Student: Which surface of the target does this nanobody cover?

Tutor: A mostly helical patch on a bacterial WGR domain-containing protein, rich in glutamate, with a few hydrophobic and basic side chains among the acids. All structures and binding outcomes here are computed predictions, not measurements.

Student: The target sequence is: MEENDEERRALIHKFYQIYRPLQKRRSLRYHMHFDVYGNNLIEIWEYEGEKKGRCICKAKEETEIACYQRAIELLESYSGKETVRHEKRAG

The starting binder is: QVQLVESGGGLVQAGGSLRLSCAASGITVSRNTMGWYRQAPGKERELVAGILPTTGSAYYADSVKGRFTISRDNAKNTVYLQMNSLKPEDTAVYYCAASDSYSSRRRYWGQGTQVTVSS

Predicted complex (target, then binder):
């Protein structure tokens, strides 16, 4: 049993603090799957309208907590690169 | 063989500060998720703070946000917990923990250090 529900909640909260501003600016969407058998996945993709583009995060881990931990790191790396001058505006 | 040794606990008055240290061996603190947990008498062990390996990004339990800061010194292979504005409710045994970077099924624990906050 997951003994640290507070840890799970803290990580989910941290993930969305980073994700929401980026989603609004970059048209991101995510796909998630979690189970108790170690098949846990968080993917985040850039979209242009309804067309799927680049995968910016693929976290596959044995626990939900580990998935959020990895996804946060990948999303933070992505966010750091966001400040590089790309011409794209207001999607 | 992984070993985590906490230190820095003690008795402190409410409003005071303490810094806990967790010296690690057999595991690299910058390549694994490190964390602090606490357990008060009669309560379950709960998260206090964690720090992610690659980015060094920290996350906190709601009850300590804004008061506690987790950090690490990679050269000393040590993790810290700076505890400010301490409250009697923070009284507990504090444990350092280390988790595999890509799996939390294997978790290592220190023996704990007592923090007692008096009014």
């Amino acid at each position: 049993m997951e003994e640290n529900d507070e840890e799970r909640r803290a990580l989910i909260h941290k993930f969305y603090q980073i994700y929401r501003p980026l989603q609004k600016r970059r048209s991101l969407r995510y796909h998630m799957h979690f189970d108790v058998y170690g098949n846990n996945l968080i993917e985040i993709w850039e979209y242009e309208g309804e067309k799927k583009g680049r995968c910016i995060c693929k976290a596959k881990e044995e626990t939900e907590i580990a998935c959020y931990q990895r996804a946060i790191e990948l999303l933070e790396s992505y966010s750091g690169k966001e400040t590089v001058r790309h011409e794209k505006r207001a999607g | 063989q992984v070993q985590l040794v906490e230190s820095g606990g003690g008795l402190v008055q409410a409003g005071g500060s303490l810094r806990l240290s967790c010296a690690a061996s057999g595991i690299t603190v910058s390549r694994n998720t490190m964390g602090w947990y606490r357990q008060a008498p009669g309560k379950e062990r709960e998260l206090v703070a964690g720090i992610l390996p690659t980015t060094g990004s920290a996350y906190y339990a709601d009850s300590v946000k804004g008061r506690f800061t987790i950090s690490r010194d990679n050269a000393k292979n040590t993790v810290y917990l700076q505890m400010n504005s301490l409250k009697p409710e923070d009284t507990a045994v504090y444990y350092c923990a280390a988790s595999d970077s890509y799996s939390s099924r294997r978790r290592y624990w220190g023996q704990g250090t007592q923090v007692t906050v008096s009014s």

How do they meet?

Tutor: We number each chain sequentially, without an antibody scheme. The binder's CDR2 lies across target Glu7, Leu11 and Lys14, and across a second stretch bearing Gln69, Ile72, Glu73 and Glu76. The framework also meets target Glu7, while CDR3 forms salt bridges to target Glu7 and Glu62. Each design makes swaps in the best binder so far, the template.

Student: Does binding get worse or better with T33D and A58L?

Tutor: Worse, most likely, so the template stays. Binder Thr33 in CDR1 grazes target Gln69, and binder Ala58 in CDR2 has a backbone hydrogen bond to target Lys14. The variant cannot be placed reliably. An added acid may suit this surface poorly, or leucine may crowd its neighbours, but the effects cannot be separated.

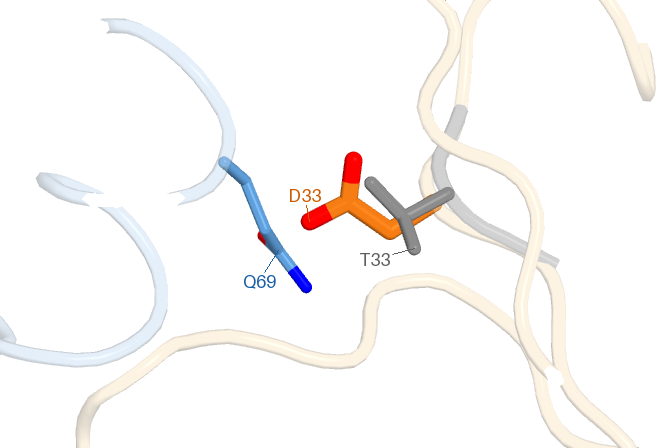
T33D is laid onto the template's pose near target Gln69, with the old side chain gray, the new one orange and target residues blue. In every panel, a dashed line is a polar contact in that particular model; the text goes by what most predictions agree on, which may be fewer bonds.

Student: Would L52F with Y59I disrupt binding?

Tutor: Yes, predicted binding is worse, and neither swap is kept. In CDR2, binder Leu52 rests against target Gln69, Ile72 and Glu73. Binder Tyr59 hydrogen-bonds to target Glu7 and Gln69 and touches Leu11. No dependable pose emerges afterwards. Phenylalanine is bulkier than leucine and isoleucine lacks tyrosine's hydroxyl, so either could be responsible.

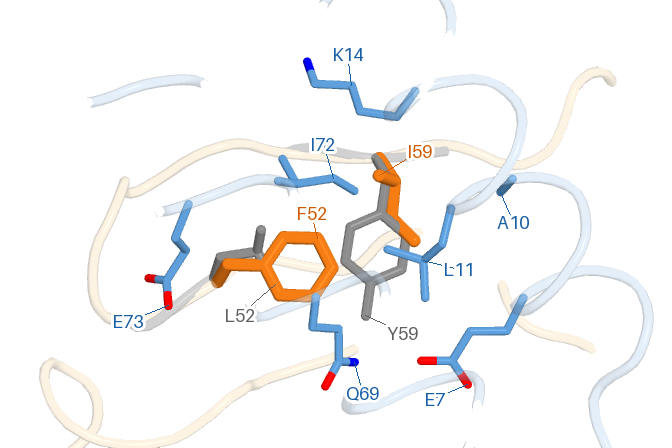
L52F and Y59I are overlaid on the template's pose among target residues including Glu7, Leu11, Gln69 and Ile72.

Student: Is T54R predicted to be the better binder?

Tutor: Yes, predicted better, and it becomes the template. Binder Thr54 in CDR2 has a backbone hydrogen bond to target Glu73; arginine forms a salt bridge there instead. That pairing plausibly outweighs the nearby positive charge of target Arg70. Elsewhere, binder Leu52 and Pro53 loosen against target Glu73, and packing against target Glu7 passes from binder Tyr59 to Tyr37.

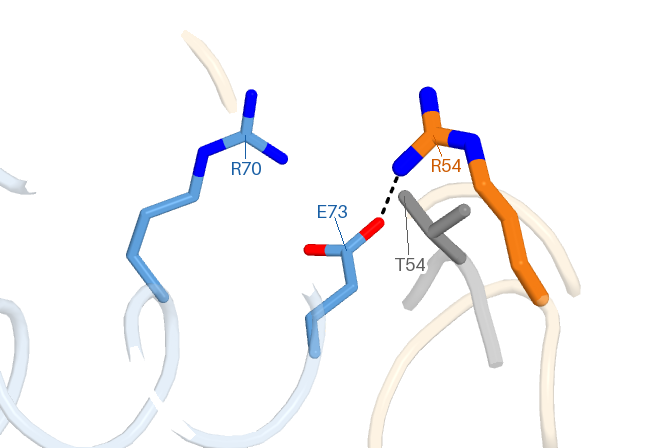
T54R is shown with target Arg70 and Glu73.

Student: Can you tell me whether T33V makes binding worse or better?

Tutor: Better, most likely, so it joins T54R in the template. Where threonine only brushes target Gln69, valine sits snugly against it. Binder Tyr102 also settles against target Gln69, and binder Tyr59 regains its packing with target Glu7. Valine keeps the branched shape but trades a hydroxyl for a methyl, which may fit this spot better.

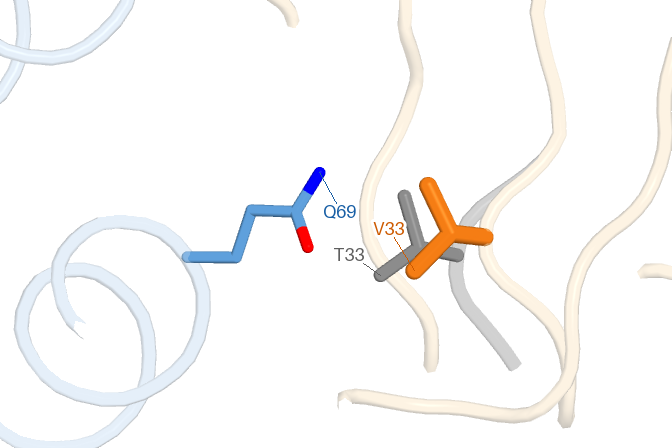
T33V is shown beside target Gln69.

Student: Would R31T disrupt binding?

Tutor: No, predicted binding looks undisturbed, and the template is unchanged. Neither residue at this CDR1 position keeps a lasting contact with the target, which probably explains the tolerance, although binder Tyr102 loses its packing against target Glu73.

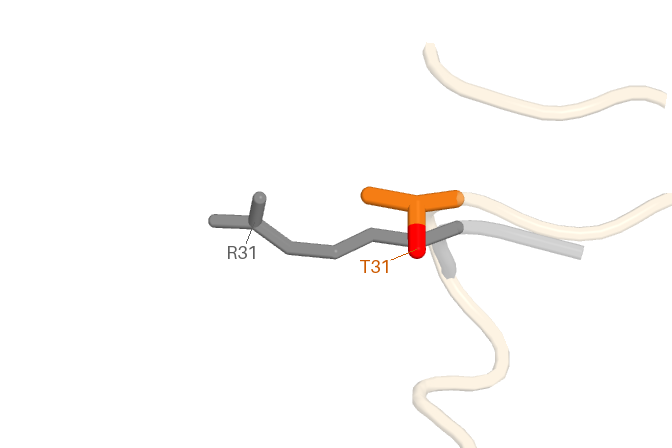
R31T is shown with no target residue close enough to draw.

Student: Is the design with Y59D and Y102D the better binder?

Tutor: No, it is predicted far worse and is dropped. Besides its hydrogen bonds, binder Tyr59 lies against target Glu7, Leu11 and Lys14. Binder Tyr102 in CDR3 covers target Gln69, Arg70 and Glu73, hydrogen-bonding to the last. The variant has no reliable placement. Losing rings and putting acids near glutamates could both hurt, though each swap's share is unknown.

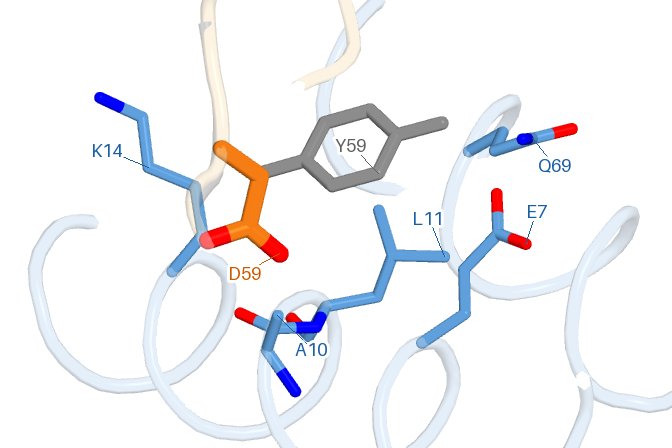
Y59D is laid onto the template's pose by target Glu7, Ala10, Leu11, Lys14 and Gln69.

Student: Is binding worse or better with L52N?

Tutor: Far worse, most likely, so leucine stays. Binder Leu52 nestles against target Gln69 and Ile72, and with asparagine the pose becomes uncertain. Asparagine is similar in size but polar, so it is probably a poor partner for the target's isoleucine.

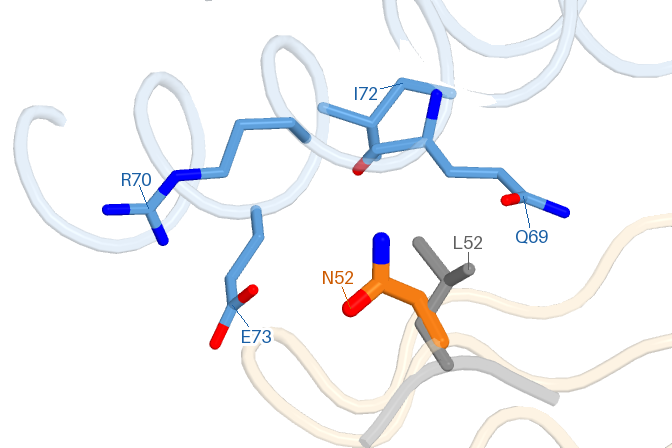
L52N is overlaid on the template's pose near target Gln69, Arg70, Ile72 and Glu73.

Student: Would Y59L with S104A disrupt binding?

Tutor: Yes, severely in the prediction, and both are discarded. No trustworthy pose remains. Binder Ser104 in CDR3 only skims target Thr63, whereas leucine cannot reproduce binder Tyr59's hydrogen bonds to target Glu7 and Gln69. That makes Y59L the likelier cause, without isolating it.

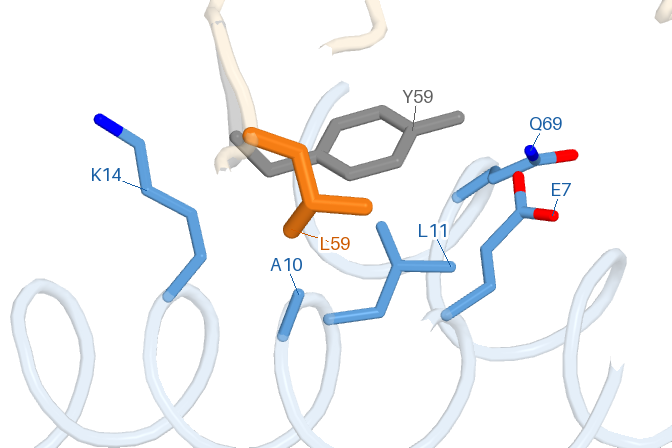
Y59L is laid onto the template's pose beside target Glu7, Ala10, Leu11, Lys14 and Gln69.

Student: Is L52Y predicted to bind better?

Tutor: No, predicted far worse, so the template holds. Leucine's fit against target Gln69 and Ile72 gives way to no dependable arrangement. The ring may be too large or rigid for this space, consistent with the earlier design carrying phenylalanine here.

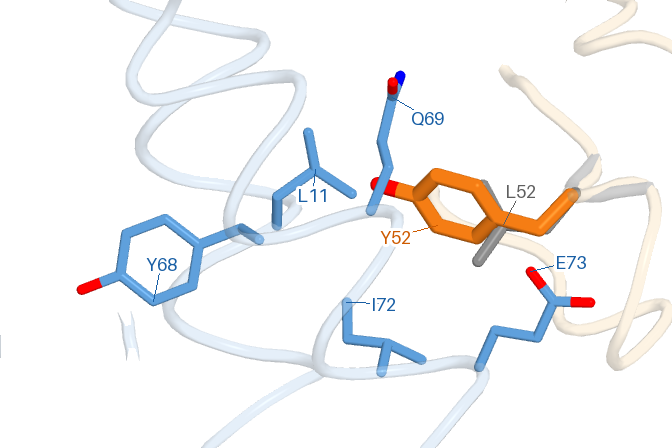
L52Y is overlaid on the template's pose among target Leu11, Tyr68, Gln69, Ile72 and Glu73.

Student: Does binding get worse or better with Y59F?

Tutor: Far worse, most likely, and tyrosine is retained. Phenylalanine lies against target Ala10 and Leu11, but the hydrogen bonds to target Glu7 and Gln69 vanish, along with packing against Glu7 and Lys14. Binder Tyr102 also loosens against target Glu73. Since only a hydroxyl is removed, its hydrogen bonds appear central; the ring alone seems insufficient.

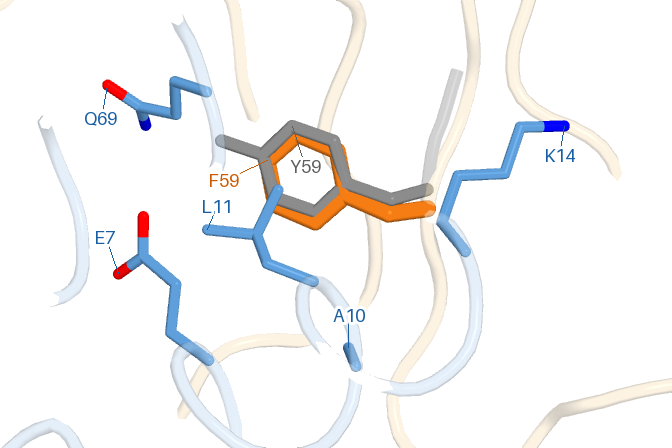
Y59F is shown with target Glu7, Ala10, Leu11, Lys14 and Gln69.

Student: Would Y59E disrupt binding?

Tutor: Yes, predicted binding is badly disrupted, so the swap is left out. The binder has no convincing position on the target. Tyrosine can donate a hydrogen bond to target Glu7 while covering target Leu11. Glutamate would probably repel the former and cover the latter poorly.

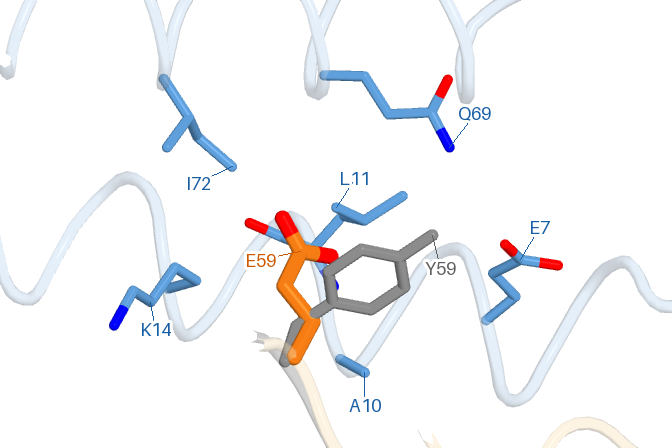
Y59E is laid onto the template's pose near target residues including Glu7, Leu11, Lys14 and Gln69.

Student: Is P53G expected to be the better binder?

Tutor: No, predicted comparable, so proline stays. Binder Pro53 in CDR2 just grazes target Glu73, while glycine makes a backbone hydrogen bond to it. Binder Leu52 and Arg54 gain contacts there too, and binder Ser57 hydrogen-bonds to target Lys14, though binder Tyr102 loses its packing with target Arg70. The contacts do not explain why these gains bring no benefit.

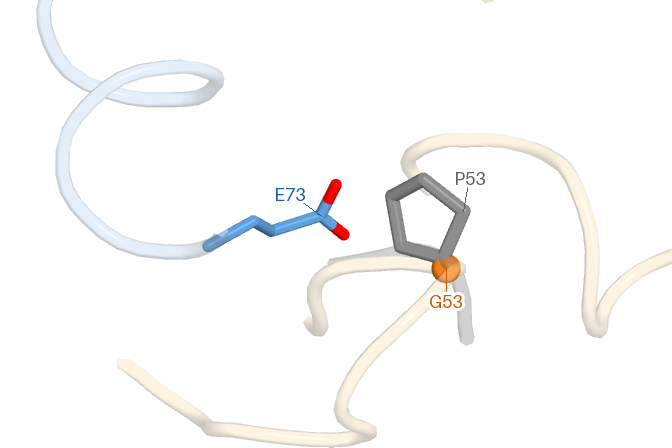
P53G is shown next to target Glu73.

Student: And L52A, worse or better?

Tutor: Far worse, most likely, and it is not kept. The pose is unresolved, and alanine is probably too short to reach target Gln69 and Ile72 as leucine does. With smaller, polar and aromatic replacements all faring poorly, this position seems to need both leucine's shape and its hydrophobicity.

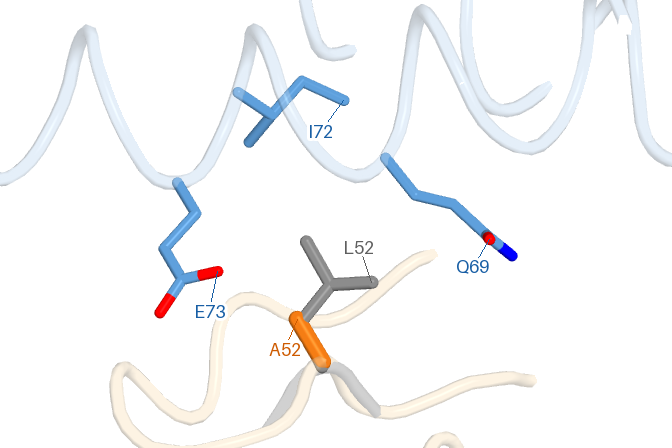
L52A is overlaid on the template's pose by target Gln69, Ile72 and Glu73.

Student: Would T55D disrupt binding?

Tutor: Yes, a large loss is predicted, so threonine remains. Binder Thr55 in CDR2 hydrogen-bonds to target Glu76, and the variant cannot be positioned with confidence. Aspartate replaces a hydrogen-bond donor with a negative charge near target Glu73 and Glu76, making repulsion a reasonable explanation.

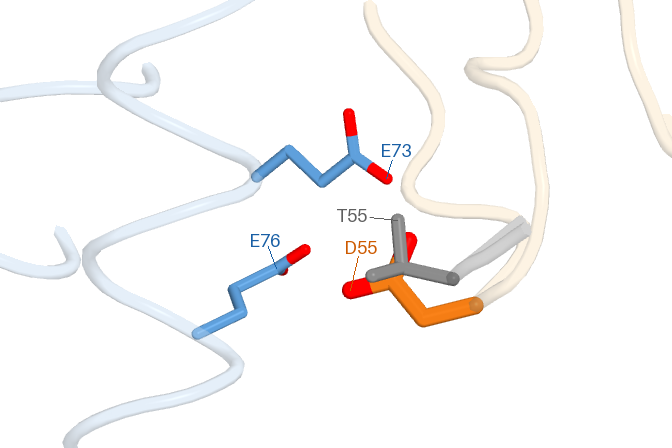
T55D is laid onto the template's pose near target Glu73 and Glu76.

Student: Is the design with S103N and R106K the better binder?

Tutor: Yes, predicted better, and both CDR3 swaps enter the template. Binder Ser103 lightly brushes target Glu62, while asparagine holds no persistent contact, nor does either residue at binder position 106. The gains appear in CDR2: binder Leu52 and Pro53 close against target Glu73, and binder Arg54 adds a backbone hydrogen bond to it. The effect may be indirect, and neither swap can take the credit alone.

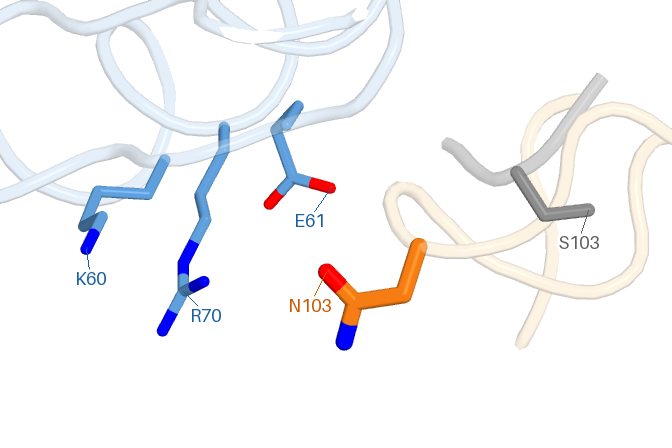
S103N is shown with target Lys60, Glu61 and Arg70.

Student: Does Y102S make binding worse or better?

Tutor: Worse, most likely, so tyrosine stays. Serine keeps none of the ring's contacts with target Gln69, Arg70 and Glu73. The binder shifts, its framework Arg45 gaining a backbone hydrogen bond to target Asn4 while its Leu52 and Arg54 lose contacts with target Glu73. The ring may therefore help hold CDR2 in place.

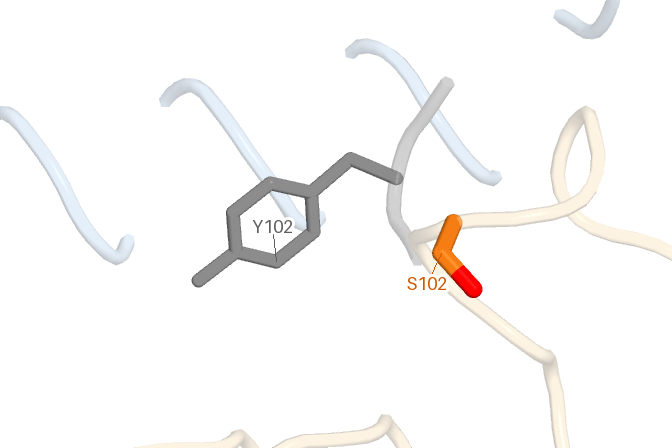
Y102S is shown with the old binder laid onto the new pose and no target residue close enough to draw.

Student: Would N103Y disrupt binding?

Tutor: Yes, predicted binding is worse, and asparagine is kept. Neither side chain consistently touches the target, so direct contacts do not explain it. Elsewhere, binder Leu52's packing and Arg54's backbone hydrogen bond with target Glu73 disappear, as does the hydrogen bond from binder Lys65 to target His13.

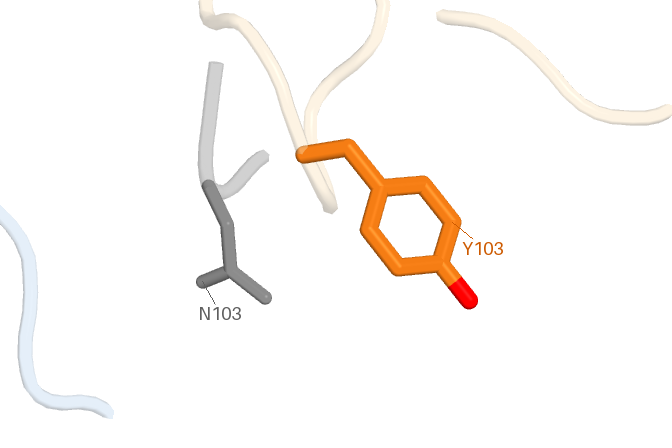
N103Y is shown with the old binder overlaid on the new pose and no target residue within drawing range.

Student: Which design comes out best overall?

Tutor: The one carrying T33V, T54R, S103N and R106K. It is predicted to bind far better than the start, with moderate confidence in the modelled interface. Its sequence is: QVQLVESGGGLVQAGGSLRLSCAASGITVSRNVMGWYRQAPGKERELVAGILPRTGSAYYADSVKGRFTISRDNAKNTVYLQMNSLKPEDTAVYYCAASDSYNSRKRYWGQGTQVTVSS

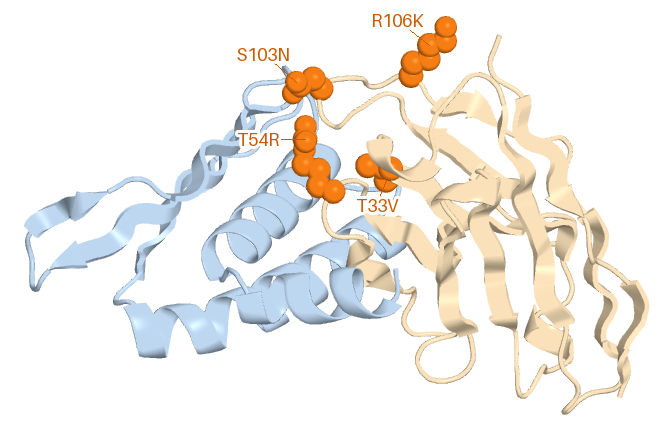
The whole final complex shows the target in pale blue and the binder in pale orange, with side chains that differ from the start as orange spheres.

Student: So what does this target want from a binder?

Tutor: The predictions favor an interface built around CDR2. Binder position 59 wants tyrosine, with its hydroxyl for target Glu7 and Gln69 and its ring for target Leu11. Binder position 52 wants leucine's medium-sized hydrophobic shape against target Ile72. Near target Glu73 and Glu76, positive charge and hydrogen-bond donors do well, as in binder Arg54 and Thr55.

Around that core, the predictions favor the binder's small, nonpolar Val33 and aromatic Tyr102 against target Gln69, plus its Asn103 and Lys106 as a pair. Binder Arg105 and Arg107 form salt bridges with target Glu62 and Glu7, though no swap tests them. Avoid acids facing the target's glutamates, a different size or polarity at binder position 52, and the loss of binder Tyr59's hydroxyl or Tyr102's ring.